Mutational analysis of a nanobody against a 2'-5' RNA ligase family protein

The target was a 2'-5' RNA ligase family protein from Chitinophagaceae. Its sequence: MSSILIVTLEMEEVYQRHFTDLRGKYFPAHANYLDAHITLFHHLPAGESEITTALEKAAQRKPVTLKVAGIVHFGNGVAYRLESEELQLLHVSLQQAFEPWLIRQDKQTLRPHITVQNKVTNFKAQQLHEALSQDFTPFDIKTTGLKTWRYLHGPWKAEKMFPFITL

The site spanned strands, loops and helices, mixing aromatic side chains with polar and basic ones. The starting nanobody: EVQLVESGGGVVQPGRSLRLSCAASGFTFSDYAMHWVRQAPGKGLEWIGNIDTGGDAGYNPSLKSLVTISRDDSTNTLYLQMNSLRAEDTAIYYCARDSPHDDDPNFFDTWGKGTLVTVSS

The predicted pose of the binder on its target:
């Protein structure tokens, strides 16, 4: 059985900690295997050098800035919606490089988000969505690179970081 | 090995009804929420709805009046009932198992191969 890789966009530590704390508060403890994250690809084969090469090349850029643009609920959970034209272009270029291995879900146009609650009732998700939306003001977050993870059928194991170029 | 096999697709006339089935194996079916998703020609994936472990279903608002999702845990089978079918309902229909991790409500860790429904005028 081949190993499964997940690719994430990594955010600066202050935001990583902020959203991970929100997951700790709102996500049911028995289902909360992960820190906060921004998933770019859910299912790629491990051990393909073309994937690693494409990620190394894609990371040779200045950091992507993201707008935290709103709060959405997904029936049984709540996420922060992200917007970035730079990220969309980056994602399309990676989709082209990964095309032979993409699962159907990873071929879709990216809808980037940071989940802070899932696996709850619709009622709980609606309550949180309303509470978080009440005083929400859009803000920017900065990113630090791309990261691969090994999928362990629940938890993820960090594998490799591909830092963006900074001054 | 986790497997999901859809069946019941085919060619149907507009206005008719069709029931799709999804046979599950390789896992404890009653422990998972289950989903239906479709893809029309030239379009992206469209979530139809789900059914949780307690049997409560939720639906895409645009499809709510046209579909019913049910499950039979004794036979490990998921169902999609579709009524008043239209040409725009032509699509490949997939069943999917809810992900044990939660990073994306539209990510499902196991999919069936799909069953084609063609609604011809």
């Amino acid at each position: 059985m081949s190993s499964i890789l997940i690719v994430t966009l990594e955010m600066e530590e202050v935001y990583q900690r902020h959203f991970t704390d929100l997951r700790g508060k709102y996500f049911p403890a028995h289902a909360n295997y992960l820190d906060a994250h921004i998933t770019l690809f859910h299912h790629l084969p491990a051990g393909e050098s073309e994937i690693t090469t494409a990620l190394e090349k894609a990371a040779q850029r200045k950091p992507v800035t993201l707008k935290v643009a709103g709060i959405v609920h997904f029936g049984n959970g709540v996420a922060y919606r992200l917007e970035s034209e730079e990220l969309q272009l980056l994602h399309v270029s990676l989709q082209q490089a990964f095309e032979p291995w993409l699962i159907r879900q990873d071929k879709q146009t990216l809808r980037p988000h940071i989940t802070v609650q899932n696996k709850v009732t619709n009622f709980k998700a609606q309550q949180l969505h309303e509470a978080l939306s009440q005083d929400f003001t859009p803000f920017d977050i900065k990113t630090t690179g791309l990261k691969t993870w090994r999928y362990l059928h629940g938890p993820w194991k960090a594998e490799k970081m591909f830092p963006f170029i900074t001054l | 090995e986790v497997q999901l096999v859809e069946s019941g697709g085919g060619v149907v006339q507009p206005g008719r009804s069709l029931r799709l089935s999804c046979a599950a194996s390789g896992f404890t079916f009653s422990d998972y929420a289950m989903h239906w998703v479709r893809q029309a020609p030239g379009k992206g994936l469209e979530w139809i709805g789900n059914i949780d472990t307690g049997g409560d279903a939720g639906y895409n608002p645009s499809l709510k009046s046209l579909v019913t999702i049910s499950r039979d845990d004794s036979t490990n089978t998921l169902y999609l009932q579709m009524n008043s079918l239209r040409a725009e309902d032509t699509a490949i229909y997939y069943c999917a198992r809810d992900s044990p991790h939660d990073d994306d409500p539209n990510f499902f860790d196991t999919w069936g191969k799909g069953t084609l429904v063609t609604v011809s005028s």

Numbering is sequential along each chain and follows no antibody scheme. All structures and binding changes were computed, and none was measured at the bench. Each variant carried mutations in the nanobody and was compared with the baseline, the best design up to that point.

P105L, in CDR3, left predicted binding about unchanged. Pro105 rested against the target's Phe74, and leucine extended that contact to Gly77 and Ala79, while the binder's His101 lost its contact with target Gly154. These effects may have cancelled, and proline stayed.

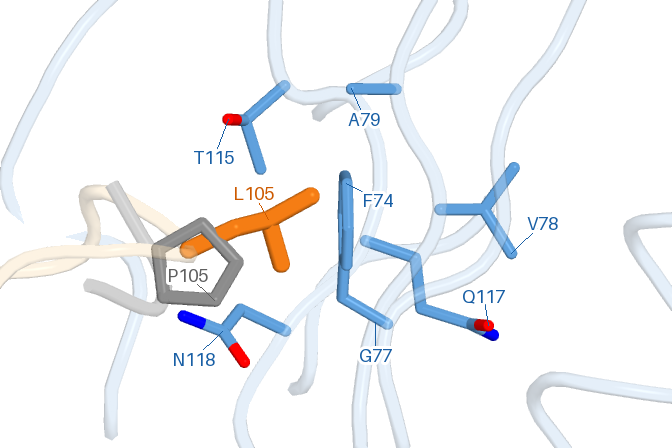
P105L is shown with the old side chain in gray, the new one in orange, and target residues including Phe74, Gly77 and Ala79 in blue. These views use one predicted model apiece and draw its polar contacts as dashes; a bond that most other predictions lack is treated as absent in the text.

D104F, F108M and D109N together scored below the baseline. Asp104 had grazed the target's His42 and His113, the Phe108 backbone had hydrogen-bonded to target Gln105, and Asp109 had no steady partner. The variant could not be placed reliably on the target, and no single mutation could be blamed.

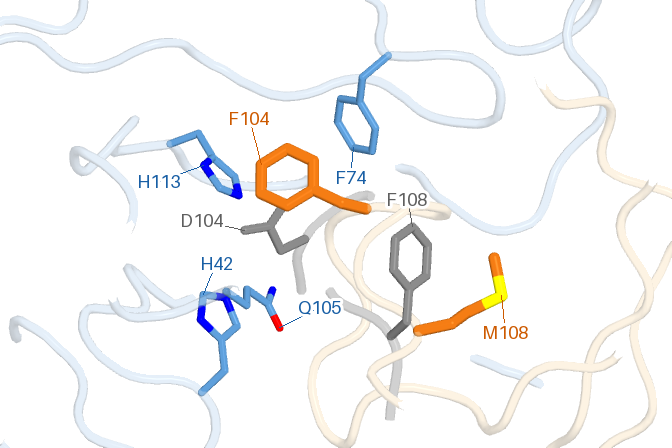
D104F and F108M appear with target His42, Gln105 and His113.

H101M scored about level with the baseline and was not kept. Histidine lay against the target's Gly154, and methionine reached His153 as well. Elsewhere, target Gln105 gained a backbone hydrogen bond from the binder's Asn106 but lost contact with its Trp111.

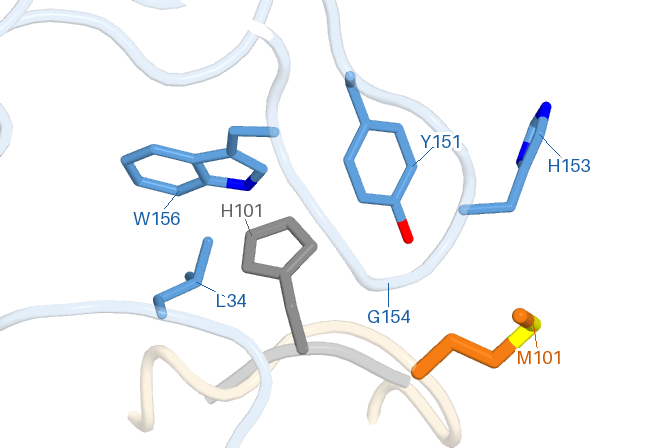
H101M is drawn with target Tyr151, His153 and Gly154.

F107N was predicted to diminish binding. Phe107 had nestled against the target's His42, Ile103 and Gln105, and the variant's position was uncertain. A small polar amide probably could not replace the ring's broad nonpolar surface.

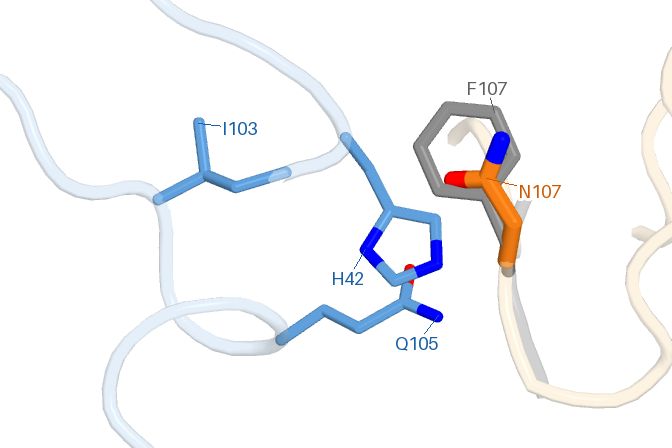
F107N is shown with target His42, Ile103 and Gln105.

D102S was predicted to boost binding and entered the baseline. Aspartate had brushed the target's Asn118 and Lys119, and serine brushed only Lys119. These faint contacts did not explain the gain.

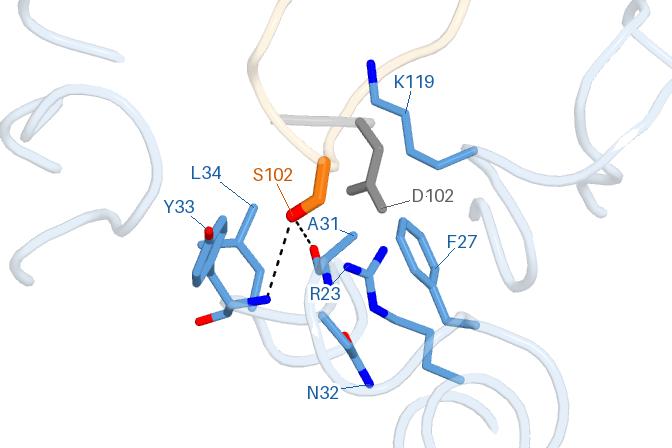
D102S appears with target Phe27, Tyr33 and Lys119.

The variant with N50L, D52Y and D103L was expected to be a much weaker binder. In CDR2, Asn50 had lain against the target's Gly75 and hydrogen-bonded to Asn76, while the binder's Asp52 skimmed target Asn76, Thr121 and Asn122. In CDR3, the Asp103 backbone had bonded to target Asn118. No dependable complex emerged, perhaps because more hydrophobic side chains suited these polar surroundings poorly.

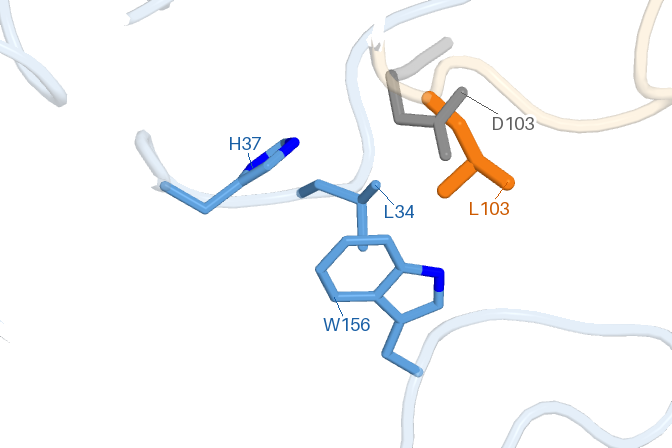
D103L is drawn with target Leu34, His37 and Trp156.

With H101L, predicted binding was reduced. His101 had made only glancing contact with the target's Lys119, Tyr151 and Gly154, and the variant had no reliable placement. Methionine had been tolerated in the earlier baseline, so hydrophobicity alone seemed an unlikely cause.

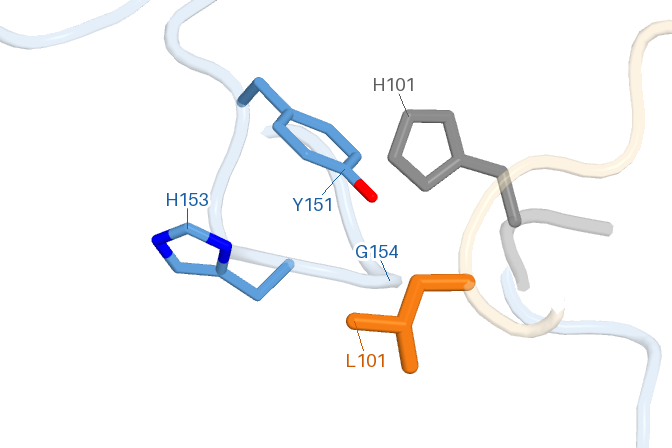
H101L is shown with target Tyr151, His153 and Gly154.

H101S made little difference to predicted binding. Serine replaced those glancing contacts with packing against the target's His153 and a hydrogen bond to its backbone. A new hydrogen bond need not help, since it often just replaces one to water. Histidine stayed.

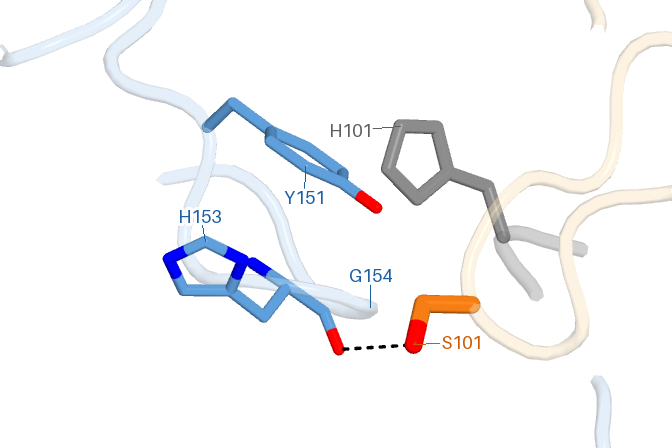
H101S appears with target Tyr151, His153 and Gly154.

The D52Y variant was predicted to bind more weakly. Asp52 had sat at the edge of the target's Asn76, Thr121 and Asn122, and with tyrosine the binding arrangement was uncertain. The ring may have been too bulky for this polar patch.

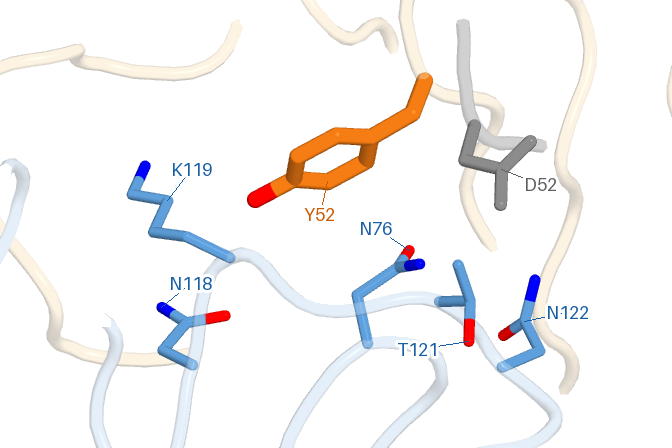
D52Y is drawn with target Asn76, Thr121 and Asn122.

G58Y, P100D and S102V together scored above the baseline, and all were carried forward. Gly58 had scarcely reached the target's Asn122, whereas tyrosine lay against His73, Phe74, Gly75 and Asn122. Asp100, like the proline, only grazed target Lys119, and Val102 added light contacts with target His42, Asn118 and Tyr151. The binder's Asp52 now packed against target Asn122 and hydrogen-bonded to its backbone, and the binder's Asp98 bonded to target Asn76. Filling the space beside a glycine with a ring plausibly helped, but no variant isolated that mutation.

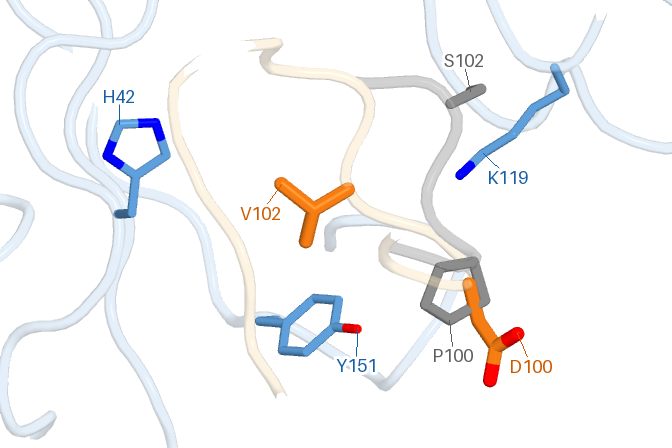
S102V and P100D are shown with target His42, Lys119 and Tyr151, with the old binder overlaid on the new pose.

D104L was predicted to diminish binding. Asp104 had hydrogen-bonded to the target's His42 and His113. Leucine still touched His42 and reached Trp156, but its side chain could form no such bonds. Their loss probably outweighed the new packing, including that of the binder's Val102 against target Ala31.

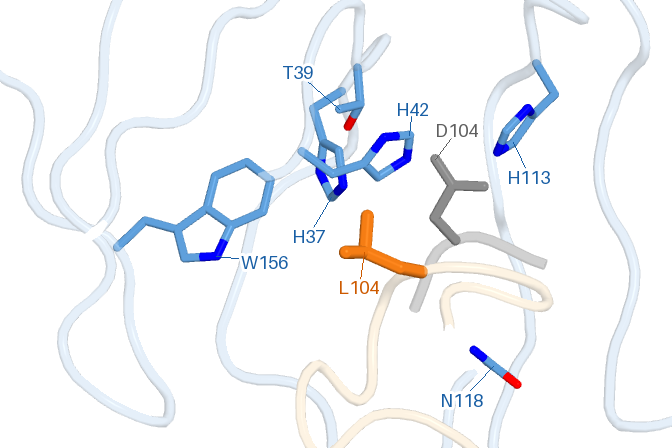
D104L appears with target His42, His113 and Trp156.

Combining D104Q, P105L and F107D sharply reduced predicted binding. The baseline had bonded to the target's histidines through Asp104, contacted target Phe74 and His113 through Pro105, and met target His42, Ile103 and Gln105 through Phe107. The variant gave no trustworthy complex. Earlier single mutations pointed more to positions 104 and 107 than to 105, though their shares remained unknown.

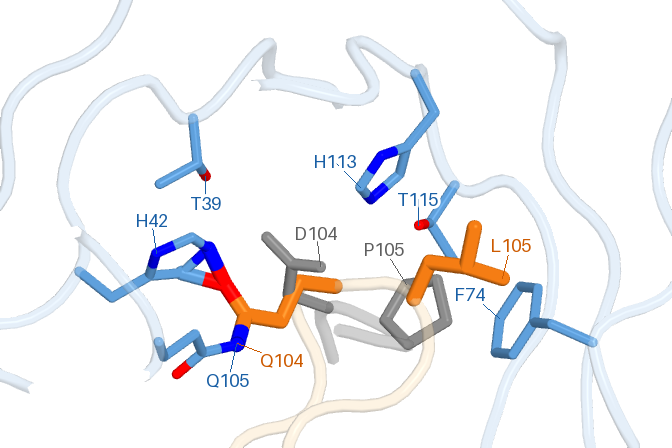
D104Q and P105L are drawn with target His42, Phe74 and His113.

The H101R variant was predicted to bind far more tightly and became the baseline. Histidine had only skimmed the target's Tyr151 and His153. Arginine lay against Tyr151, hydrogen-bonded to the backbone of target His42, and bonded through its own backbone to target Lys119. Its long side chain, tipped with hydrogen-bond donors, probably reached a partner that methionine, leucine and serine could not, although those were tried in earlier baselines. The binder's Pro105 also traded target His113 for Gly77, Thr115 and Asn118, while its Phe107 lost contact with target Gln105.

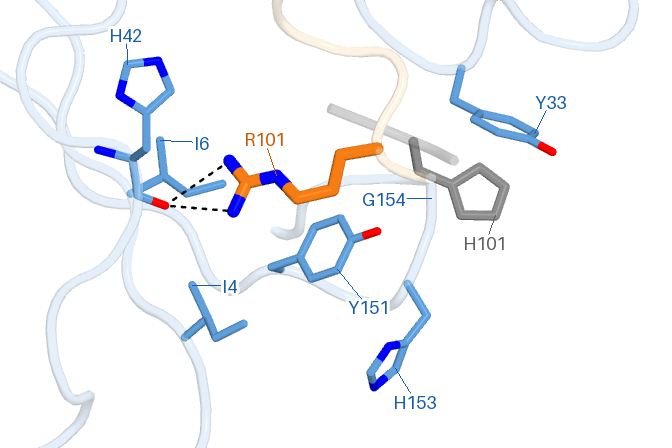
H101R is shown with target His42, Tyr151 and His153.

D100E, R101S and V102S together scored below the baseline. Position 100 remained peripheral. Ser101 kept contact with target Tyr151 and made a backbone hydrogen bond to Trp156, but lacked arginine's bonds to His42 and Lys119. The binder's Val102 had by now settled against target Phe27, Tyr33 and Lys119, with a backbone bond to Asn118, whereas serine made only faint contacts. A new salt bridge from the binder's Asp103 to target Arg23 was among gains that apparently failed to compensate.

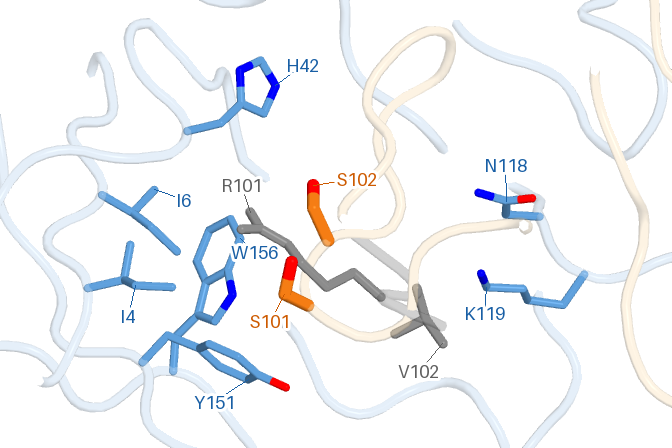
R101S and V102S appear with target His42, Lys119, Tyr151 and Trp156.

N50E was expected to give a much weaker binder. Asn50 had rested on the target's Gly75 and, in this baseline, hydrogen-bonded to Asn122. The variant could not be positioned with confidence, suggesting that a longer, charged side chain fitted poorly so near the target's backbone.

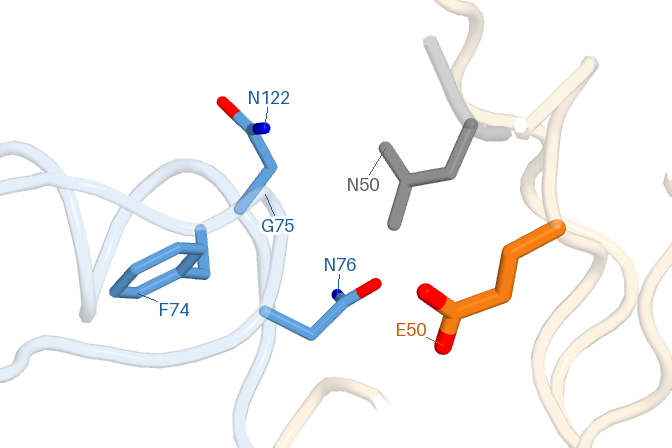
N50E is drawn with target Gly75, Asn76 and Asn122.

N50H greatly reduced predicted binding. No reliable structure showed whether histidine could keep the contacts with target Gly75 and Asn122. Since histidine is usually neutral, the size and bonding geometry of asparagine probably mattered beyond charge alone.

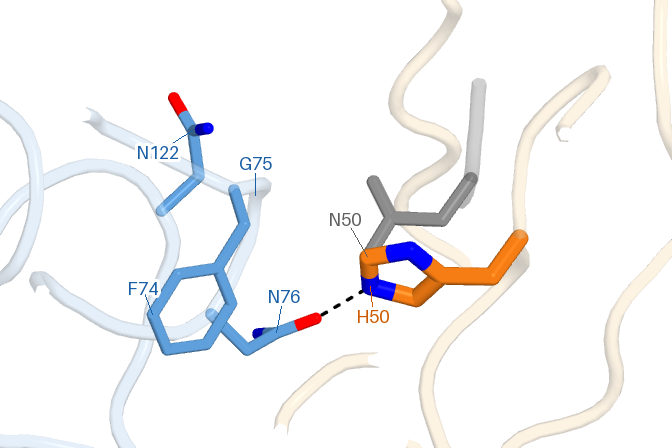
N50H is shown with target Gly75, Asn76 and Asn122.

The variant with D56E, R101Y and F107L scored far below the baseline. The Asp56 backbone had bonded to target Asn122, Arg101 to target His42 and Lys119, and Phe107 had leaned on target His42 and Ile103. The new contacts were uncertain. Losing the arginine and the phenyl ring was a plausible cause, but the effects were not separated.

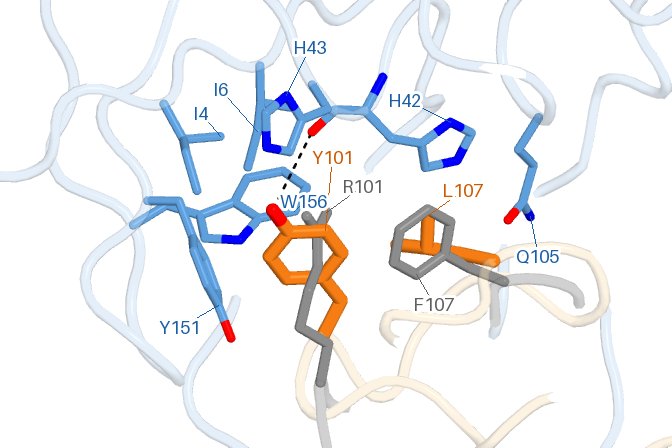
R101Y and F107L appear with target His42, Gln105 and Tyr151.

D104K was predicted to diminish binding severely. Lysine still touched the target's His42 but lost aspartate's hydrogen bonds to His42 and His113. The binder's Asn50 and Pro105 also lost contact with target Gly75 and Gly77, respectively. As with leucine, the likely fault was a side chain unable to accept hydrogen bonds, here perhaps compounded by reversed charge.

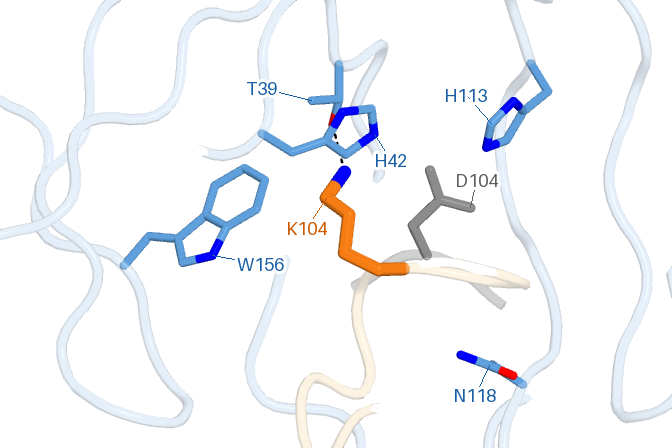
D104K is drawn with target His42, His113 and Trp156.

The best design carried G58Y, P100D, H101R and D102V relative to the start. It had a confidently modelled interface and was predicted to bind far more tightly than the starting nanobody. Its sequence: EVQLVESGGGVVQPGRSLRLSCAASGFTFSDYAMHWVRQAPGKGLEWIGNIDTGGDAYYNPSLKSLVTISRDDSTNTLYLQMNSLRAEDTAIYYCARDSDRVDDPNFFDTWGKGTLVTVSS

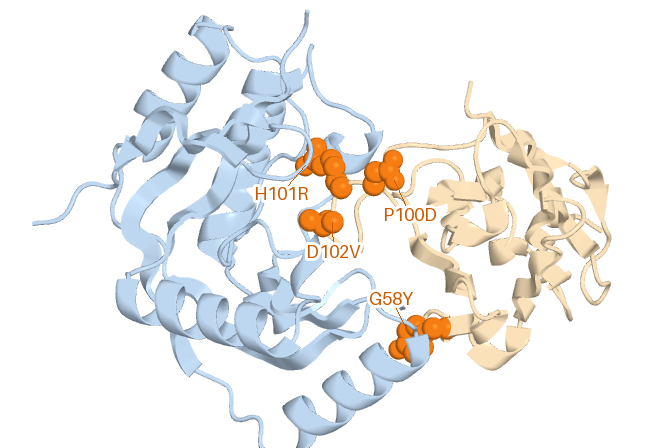
The whole final complex is shown with the target in pale blue, the binder in pale orange, and side chains that differ from the start as orange spheres.

Overall, the predictions favored a CDR3 that combined well-placed polar groups with nonpolar packing. The clearest preferences were arginine at binder position 101, reaching the backbone of target His42, aspartate at 104, bonding to target His42 and His113, and phenylalanine at 107, against target His42 and Ile103. Position 105 accepted proline or leucine in the starting design. In CDR2, the predictions favored compact, polar Asn50 and Asp52 beside target Asn122. The binder's Tyr58 and Val102 added packing, although their benefit was seen only in combination. Its framework residues Leu45, Trp47, Tyr94 and Trp111 also met the target but were never varied.

The predictions disfavored leucine or lysine at binder position 104, leucine at 101, a small polar residue at 107, and the larger side chains tried at 50 and 52. Extra hydrophobic contact was not predicted to repay the loss of well-placed hydrogen bonds.